The target is an ArsR family transcriptional regulator from Nitrososphaerota, or possibly a single domain of it. The site is a largely hydrophobic surface where the C-terminal helix and its tail meet a loop and helix from nearer the N-terminus.

Target sequence: MSANHGQLVFTRFNHTEIAILTLLVKKSLHVRALRRELADNGAVSKHLKHLEELDLIKREKIKGRIINILTPKGRQVAKTFKILVV

The binder was an antibody Fv, starting from: VH: QVQLVQSGAEVKKPGSSVKVSCKASGYTVSDNLVHWVRQAPGQGLEWIGYILPLLSFIEYNQKFKDKATITADESTNTAYMELSSLRSEDTAVYYCARLDLGENYWGQGTLVTVSS VL: DIQMTQSPSTLSASVGDRVTITCSASSSRYKFHWYQQKPGKAPKLLIYTADNLASGVPARFSGSGSGTEFTLTISSLQPDDFATYYCHQINLFSSTFGQGTKVEVK

Predicted structure:
């Protein structure tokens, strides 16, 4: 019954996932490049999996590397945030 | 064509609540931000918050964090904003909007009047 | 650090006039936009990200500025341009509109 102890502020924010989507608008990137651009190095792979499950990105093997690519749905989501993101 | 249609005007007593609906057509609400903005009579625009339903991602203006609750129902393609503990200062036109770069779609506005 | 100053509050102008409205943002950590609103109507996006013309907006509208100082210009005022104009700063966490500039018939 202790539901209140597990509530954290960051469960209300998926800002890293939005940052990933906006980076991928400019260029499709592998995970190493995304980690370089983001402050949340430890969770990038988890966020990519979640975005893939939502059909916002897809993965393509190019020269032995897995490249993360926006789907049309992912591009629409990123577009809707572009008025907000610097 | 993209359209946002809001529920009709409401007259409410202080201390009550109201739920404003915003039905989208011509696009899917779940993968787009829905913003809420209000304008009191003769006043400027105030941003209330936004929701991205697909990610359950919601941001509020701190002024409205205890006043407004923003939700969406993907099955009806409709966003909602509920206002609680209404006061006369909450009398305003409330807008929903889709604010994309280069494209801008607004609901027609919903007048909420709070009076004794 | 959330203060945003828009000026003038009211501007009297004639058709054909060049109209300039200014806005000072609280910091450069926000995107900056301009909106038009006519009485009884919802706001309309004019300029996004300081200087990009929104879809369907006439070319007589332009925006300029960077950092914390921004300007909306109407090169030759038309009858359809008598309205109230708002600057807008926004990011992922917060949003603020300016107080508005009413452009009215001289």
């Amino acid at each position: 019954m202790s539901a209140n102890h597990g509530q954290l502020v960051f469960t209300r924010f998926n800002h890293t996932e939005i940052a990933i989507l906006t980076l991928l608008v400019k260029k499709s990137l592998h995970v190493r490049a995304l980690r370089r651009e983001l402050a949340d190095n430890g969770a990038v792979s988890k966020h990519l999996k979640h975005l893939e499950e939502l059909d916002l990105i897809k993965r393509e093997k190019i020269k032995g590397r897995i490249i993360n690519i926006l789907t049309p749905k992912g591009r629409q989501v990123a577009k809707t945030f572009k008025i907000l993101v610097v | 064509q993209v359209q946002l249609v809001q529920s009709g005007a409401e007259v409410k007593k202080p201390g009550s609540s109201v739920k404003v609906s915003c039905k989208a057509s011509g696009y899917t609400v779940s993968d787009n931000l829905v913003h809420w903005v209000r304008q009191a009579p003769g006043q400027g625009l105030e941003w209330i918050g936004y929701i991205l339903p697909l990610l359950s991602f919601i941001e509020y203006n701190q002024k409205f964090k205890d006043k407004a609750t923003i939700t969406a129902d993907e099955s009806t393609n409709t966003a909602y904003m509920e206002l609680s503990s209404l006061r006369s200062e909450d009398t305003a036109v409330y807008y929903c909007a889709r604010l994309d770069l280069g494209e801008n779609y607004w609901g027609q506005g919903t007048l909420v009047t709070v009076s004794s | 650090d959330i203060q945003m100053t828009q000026s003038p509050s009211t501007l009297s102008a004639s058709v054909g006039d060049r109209v300039t409205i200014t806005c000072s943002a609280s910091s450069s950590r926000y995107k900056f936009h301009w909106y038009q609103q006519k009485p009884g109507k919802a706001p309309k996006l004019l300029i996004y990200t300081a200087d990009n013309l929104a879809s369907g907006v006439p070319a007589r509208f332009s925006g300029s500025g960077s950092g914390t100082e921004f300007t909306l210009t109407i090169s030759s005022l038309q009858p359809d341009d008598f309205a109230t104009y708002y600057c807008h700063q926004i990011n992922l966490f917060s949003s603020t509109f300016g107080q508005g500039t009413k452009v009215e018939v001289k």

Residues are numbered sequentially along each chain, not by an antibody numbering scheme. Every structure and outcome here was predicted by a model, and none was checked at the bench. Each design was made from the best one so far, the incumbent, and compared with it.

At the start, heavy-chain Leu33, Tyr50, Leu52 and Phe57 gathered around the target's Phe81, while heavy-chain Asp31 and Asn32 met its Gln76. Light-chain Lys31, His33 and Ile90 held the target's tail, and light-chain Leu92 and Phe93 reached toward its His15.

The first design, heavy-chain Leu54→Gln + light-chain Asn91→Pro, was inferior by the score. Heavy-chain Leu54, in CDR-H2, had rested against the target's Lys73, and light-chain Asn91, in CDR-L3, had only grazed the target's Leu84. The new complex could not be modelled reliably, so there were no new contacts to read. Glutamine may be a poorer partner for the hydrocarbon stem of a lysine, and proline may have strained the loop, but the two effects could not be separated.

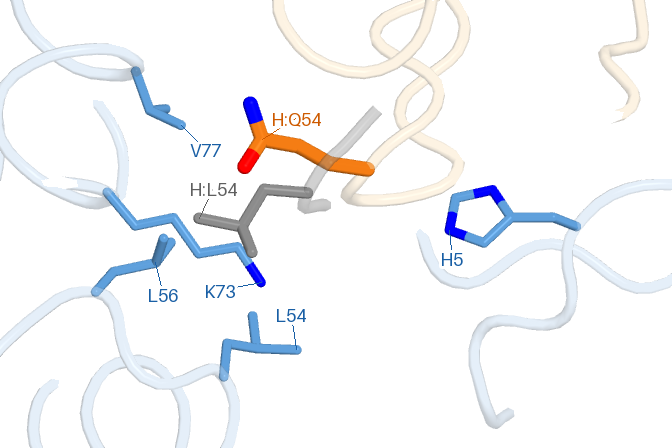
Heavy-chain Leu54→Gln near the target's Leu54, Leu56, Lys73 and Val77, with the old side chain in gray, the new one in orange and target residues in blue. In every panel, a dashed line is a polar contact in that particular model; a bond that most other predictions lack is treated as absent in the text.

Heavy-chain Tyr50→Val also gave a design inferior to the incumbent. The tyrosine, at the base of CDR-H2, had lain against the target's Phe81 and Leu84, and with valine the model found no dependable pose. Valine is hydrophobic too, but much shorter, so the likely problem was the loss of a broad ring that could reach both residues.

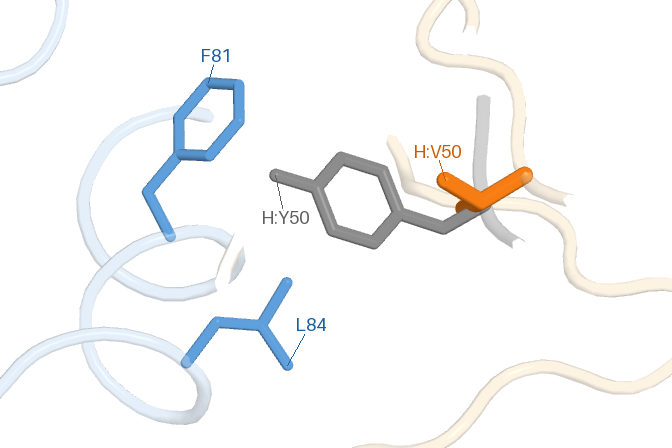
Heavy-chain Tyr50→Val beside the target's Phe81 and Leu84.

Next came heavy-chain Leu55→Met + heavy-chain Arg98→Leu, which the score rated inferior. Leu55 of CDR-H2 had touched the target's Leu54, while Arg98, at the foot of CDR-H3, had only brushed the target's Gln76. The variant's placement was uncertain. A more flexible side chain at 55 or a branched, uncharged one at 98 could have been responsible, and the starting design stayed on.

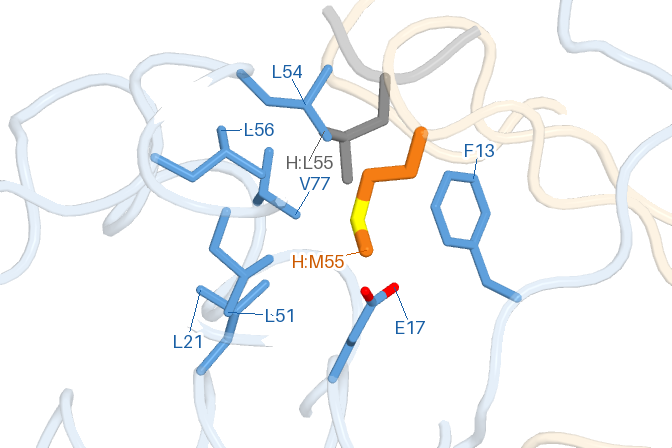
Heavy-chain Leu55→Met with the target's Phe13, Leu54, Leu56 and Val77.

With heavy-chain Arg98→Met alone, the score was essentially unchanged. Methionine made no lasting contact with the target, and heavy-chain Tyr50 lost its packing against the target's Phe81. The arginine's charge therefore seemed dispensable, as its marginal contact suggested. That did not clear leucine in the previous design, since its shape differs from methionine's. The substitution was not kept.

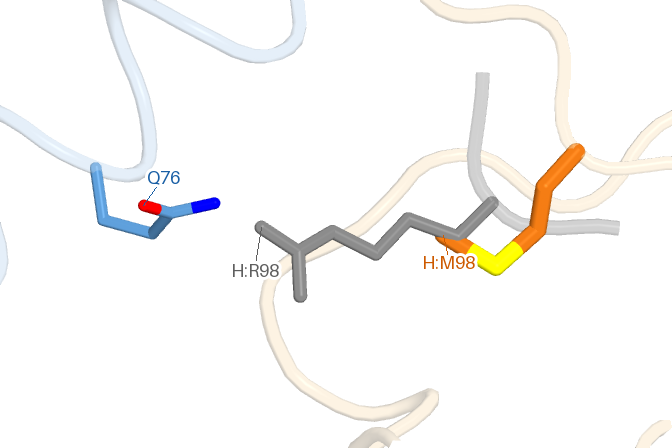
Heavy-chain Arg98→Met near the target's Gln76.

Heavy-chain Asn32→Ser was superior by the score and became the incumbent. In CDR-H1, the asparagine had packed against the target's Gln76 and hydrogen-bonded to it, whereas the serine only skimmed the target's Thr80. The contacts do not explain the gain. A smaller residue may have let the loop settle more comfortably against the helix, and an exposed hydrogen bond is often worth little because water can replace it.

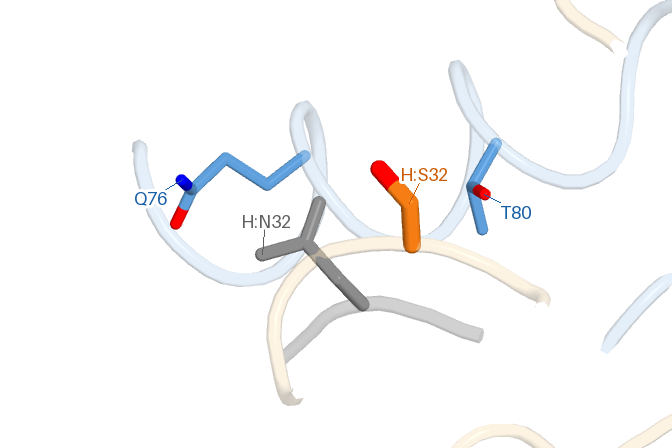
Heavy-chain Asn32→Ser next to the target's Gln76 and Thr80.

On that background, heavy-chain Phe57→Tyr proved superior and was carried forward too. The CDR-H2 phenylalanine had contacted the target's Phe13, His15, Ile18 and Phe81. Tyrosine kept Phe13 and Phe81, exchanged the others for Phe10, and formed a hydrogen bond to the backbone of Phe13. A ring with a polar tip plausibly suits a spot where aromatic side chains lie beside exposed loop backbone.

The rest of the interface adjusted as well. The backbone hydrogen bond with the target's Thr80 passed from heavy-chain Leu33 to Asp31, and heavy-chain Leu55 gained the target's Val77. Heavy-chain Leu101 lost contact with the target's Lys82, and light-chain Lys31 lost its bond to the target's Val85 backbone. The gain may thus have involved more than the new hydroxyl's own contact.

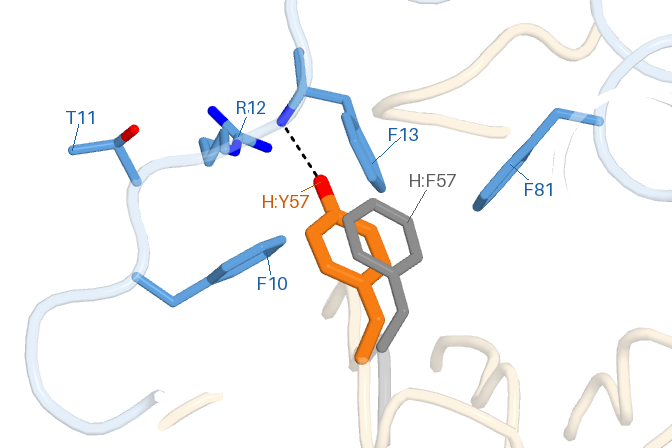
Heavy-chain Phe57→Tyr with the target's Phe10, Arg12, Phe13 and Phe81, the old binder overlaid on the new pose.

The neighboring substitution, heavy-chain Ile58→Thr, left the score about level. Neither residue engaged the target consistently, which probably explains why polarity mattered so little here. Elsewhere, heavy-chain Leu55 picked up the target's Leu56 and heavy-chain Leu33 let go of its Phe81. The incumbent kept its isoleucine.

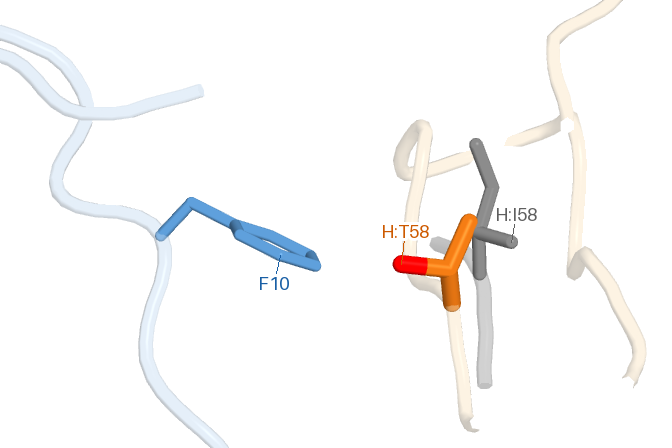
Heavy-chain Ile58→Thr near the target's Phe10.

Heavy-chain Tyr50→His + heavy-chain Leu55→Phe was far inferior by the score. In the incumbent, Tyr50 covered the target's Phe81 and Leu84, and Leu55 sat among its Phe13, Lys73 and Val77. No trustworthy pose emerged for the variant. Histidine is smaller and more polar than tyrosine, so a penalty there would agree with the valine result, but phenylalanine could also have crowded position 55.

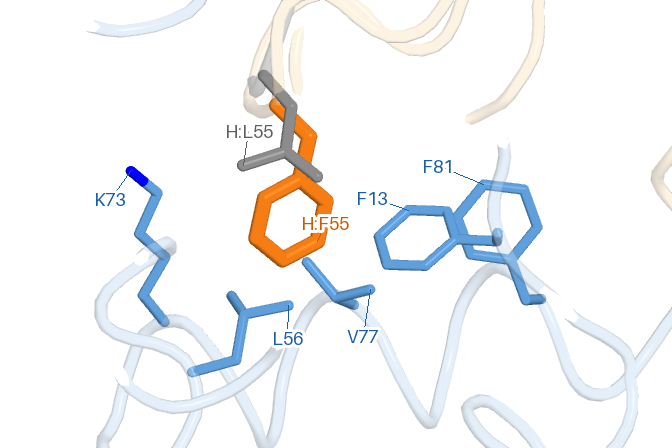
Heavy-chain Leu55→Phe with the target's Phe13, Lys73, Val77 and Phe81, the variant overlaid on the earlier pose.

For heavy-chain Leu52→Phe + heavy-chain Leu55→Ile, the score was comparable to the incumbent's. Leu52 had touched only the target's Phe81, and the larger ring added Val77 and Thr80. Isoleucine at 55 kept the target's Phe13 and Val77 while trading Lys73 for Phe81. Light-chain Lys31 gained a hydrogen bond to the target's Ile83 backbone, and heavy-chain Asp31 lost its bond with Thr80. This patch apparently accepted another hydrophobic arrangement, but the wider contact brought no net benefit, and neither substitution was retained.

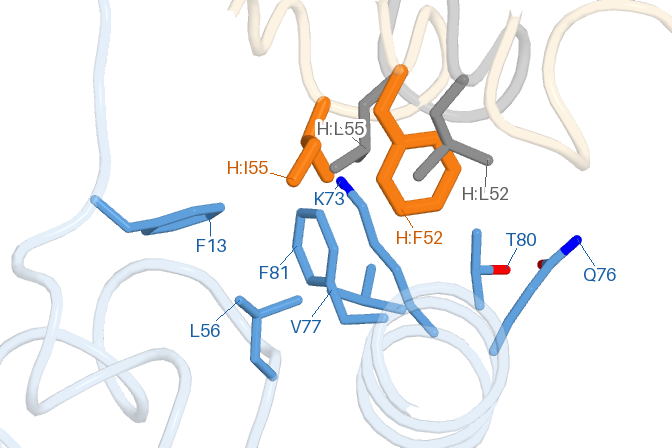
Heavy-chain Leu52→Phe + Leu55→Ile against the target's Phe13, Val77, Thr80 and Phe81.

In CDR-L3, light-chain Phe93→Leu came out inferior. The phenylalanine had spanned the target's Arg12, Phe13 and His15, but leucine reached only His15. Light-chain Lys31 also lost its contact with the target's Leu84. Hydrophobicity alone did not seem to be enough, probably because a flat ring covers more of this loop.

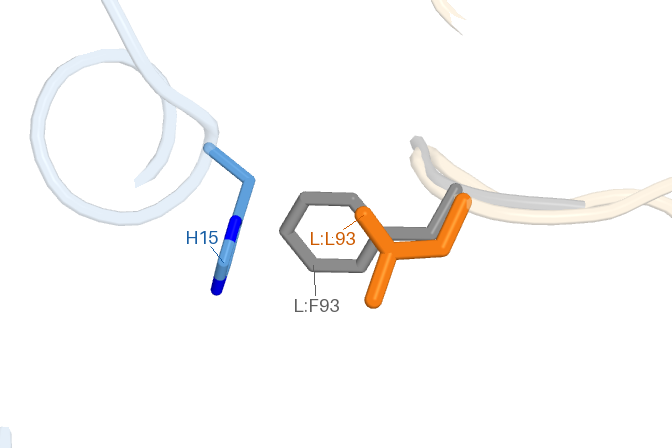
Light-chain Phe93→Leu beside the target's His15, the old binder overlaid on the new pose.

Light-chain Lys31→Arg + light-chain Phe93→Tyr was superior by the score, and the pair entered the incumbent. In CDR-L1, the lysine had been lying along the target's tail from Ile83 to Val86. Arginine packed from Ile83 to Val85 and hydrogen-bonded to the backbone at Lys82, Ile83 and Val85. Its guanidinium group is well suited to the carbonyls left exposed at the end of a helix. Tyrosine at 93 retained the target's Arg12 and Phe13, gave up His15, and added a hydrogen bond to the Phe13 backbone. Both changes made chemical sense, but neither was tried alone, so the credit belongs to the pair.

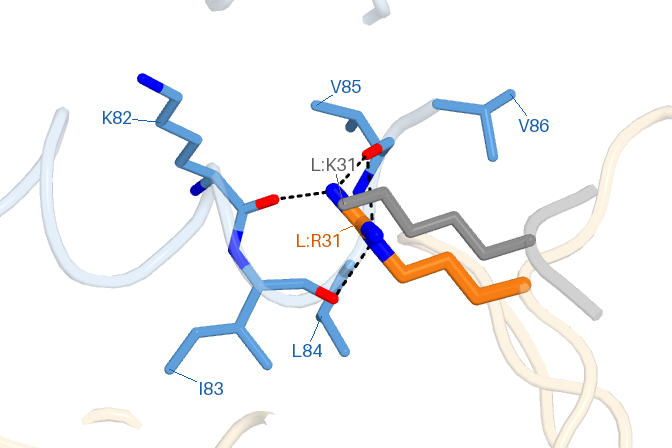
Light-chain Lys31→Arg along the target's Lys82, Ile83, Leu84, Val85 and Val86.

Light-chain Leu92→Ser yielded an inferior design. This CDR-L3 leucine had bridged the two parts of the site, contacting the target's Phe13, Asn14, Ile18 and Phe81. Serine kept only Ile18, and heavy-chain Asp31 stopped packing against the target's Gln76. A small polar residue most likely left this hydrophobic junction underfilled.

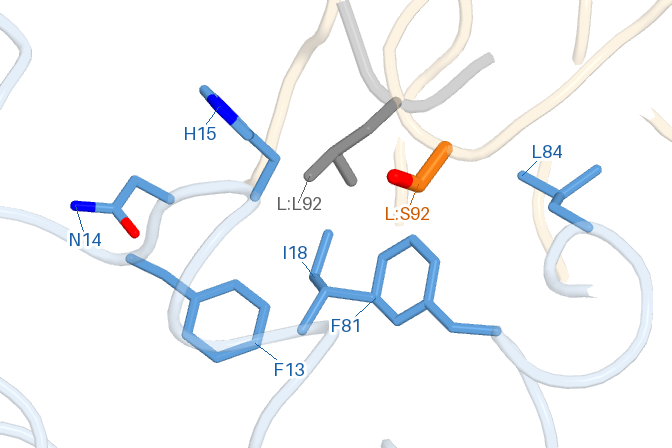
Light-chain Leu92→Ser among the target's Phe13, Asn14, Ile18 and Phe81.

The score placed heavy-chain Tyr57→Arg + heavy-chain Asp100→Glu as far inferior. Tyr57 had been packing against the target's Arg12, Phe13 and Phe81 and bonding to the Phe13 backbone, while Asp100 of CDR-H3 had hardly reached the target's Ile83. The model could not place the variant with any certainty. Losing the ring and putting a positive charge near the target's Arg12 are plausible causes, although the glutamate may have contributed.

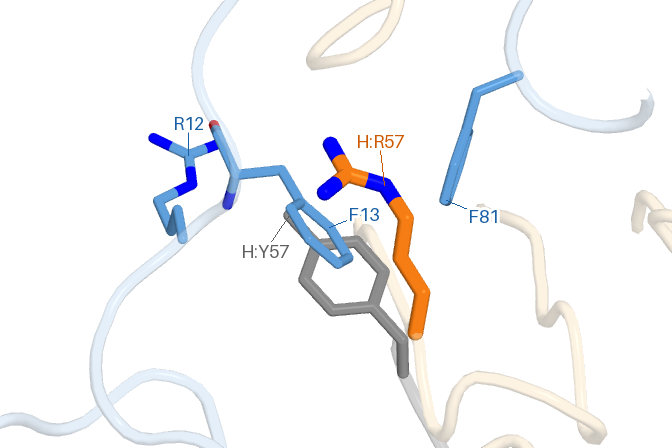
Heavy-chain Tyr57→Arg with the target's Arg12, Phe13 and Phe81, the variant overlaid on the earlier pose.

Heavy-chain Tyr57→Thr + heavy-chain Asp100→Glu was likewise inferior by a wide margin. Here the binder shifted on the target. Threonine touched the target's Ile18 in place of the tyrosine's partners, and the glutamate met Thr80. Heavy-chain Leu54 moved onto the target's Leu54 and Leu56, heavy-chain Leu55 reached its Glu17, and heavy-chain Asp31 lost its hold on Gln76 and Thr80. The tyrosine may have been fixing the binder's orientation, but this design shared the glutamate with the previous one, so the blame remained unassigned.

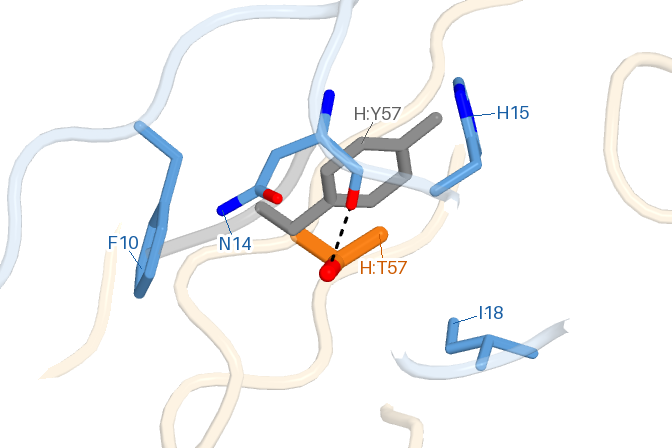
Heavy-chain Tyr57→Thr with the target's Phe10, Asn14, His15 and Ile18, the old binder overlaid on the new pose.

Heavy-chain Tyr57→Ser, by itself, was inferior to the incumbent. Serine contacted the target's Thr11 and hydrogen-bonded to its backbone, but lost Arg12, Phe13 and Phe81. Heavy-chain Leu52 gained the target's Thr80, and light-chain Leu92 gained Leu84 and Val85 while losing Phe13. Heavy-chain Asp31 no longer packed against the target's Gln76. A hydroxyl without the ring apparently could not stand in for tyrosine. The drop was smaller than in the designs containing Asp100→Glu, though their different residues at 57 prevent pinning the gap on glutamate.

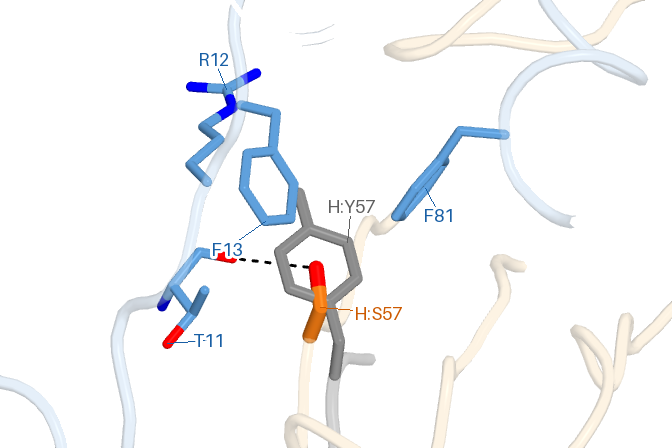
Heavy-chain Tyr57→Ser near the target's Thr11, Arg12, Phe13 and Phe81.

The best design overall carried heavy-chain Asn32→Ser + heavy-chain Phe57→Tyr + light-chain Lys31→Arg + light-chain Phe93→Tyr. It was far superior to the start by the score, and its interface was predicted with moderate confidence.

Final sequence: VH: QVQLVQSGAEVKKPGSSVKVSCKASGYTVSDSLVHWVRQAPGQGLEWIGYILPLLSYIEYNQKFKDKATITADESTNTAYMELSSLRSEDTAVYYCARLDLGENYWGQGTLVTVSS VL: DIQMTQSPSTLSASVGDRVTITCSASSSRYRFHWYQQKPGKAPKLLIYTADNLASGVPARFSGSGSGTEFTLTISSLQPDDFATYYCHQINLYSSTFGQGTKVEVK

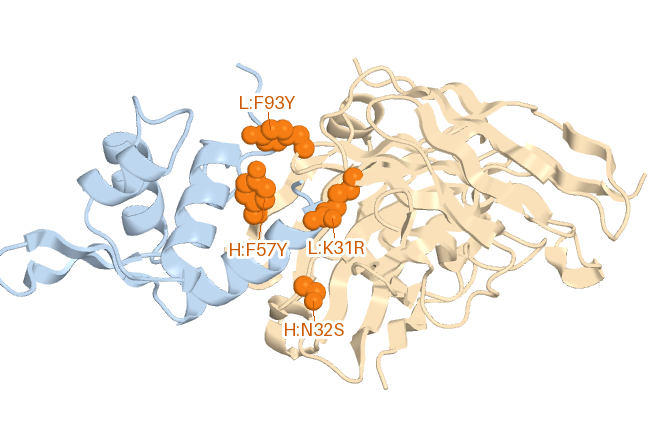
The whole final complex, with the target in pale blue, the binder in pale orange and the side chains that differ from the start as orange spheres.

For this target, the predictions favored a hydrophobic center around its Phe81 and Leu84, supplied by heavy-chain Leu33, Tyr50, Leu52 and Leu55 and light-chain Ile90 and Leu92. The clearest preferences there were for a large ring at heavy-chain 50 and a substantial nonpolar side chain at light-chain 92. At the target's Arg12–Phe13 loop they favored aromatics that could also hydrogen-bond to backbone, namely tyrosine at heavy-chain 57 and, as part of a pair, at light-chain 93. Heavy-chain Glu59 formed a modelled salt bridge with that same Arg12, although it was never varied.

At the target's tail, the preferred design offered the backbone a long hydrogen-bond donor, light-chain Arg31, and beside the target's Gln76 and Thr80 a small serine did better than asparagine at heavy-chain 32. Threonine at heavy-chain 58, methionine at heavy-chain 98 and the rearranged hydrophobic pair at heavy-chain 52 and 55 were tolerated without benefit. What the predictions most consistently argued against was shrinking the side chains at heavy-chain 50 and 57 or light-chain 92 and 93, even when the replacement stayed hydrophobic or found a hydrogen bond of its own.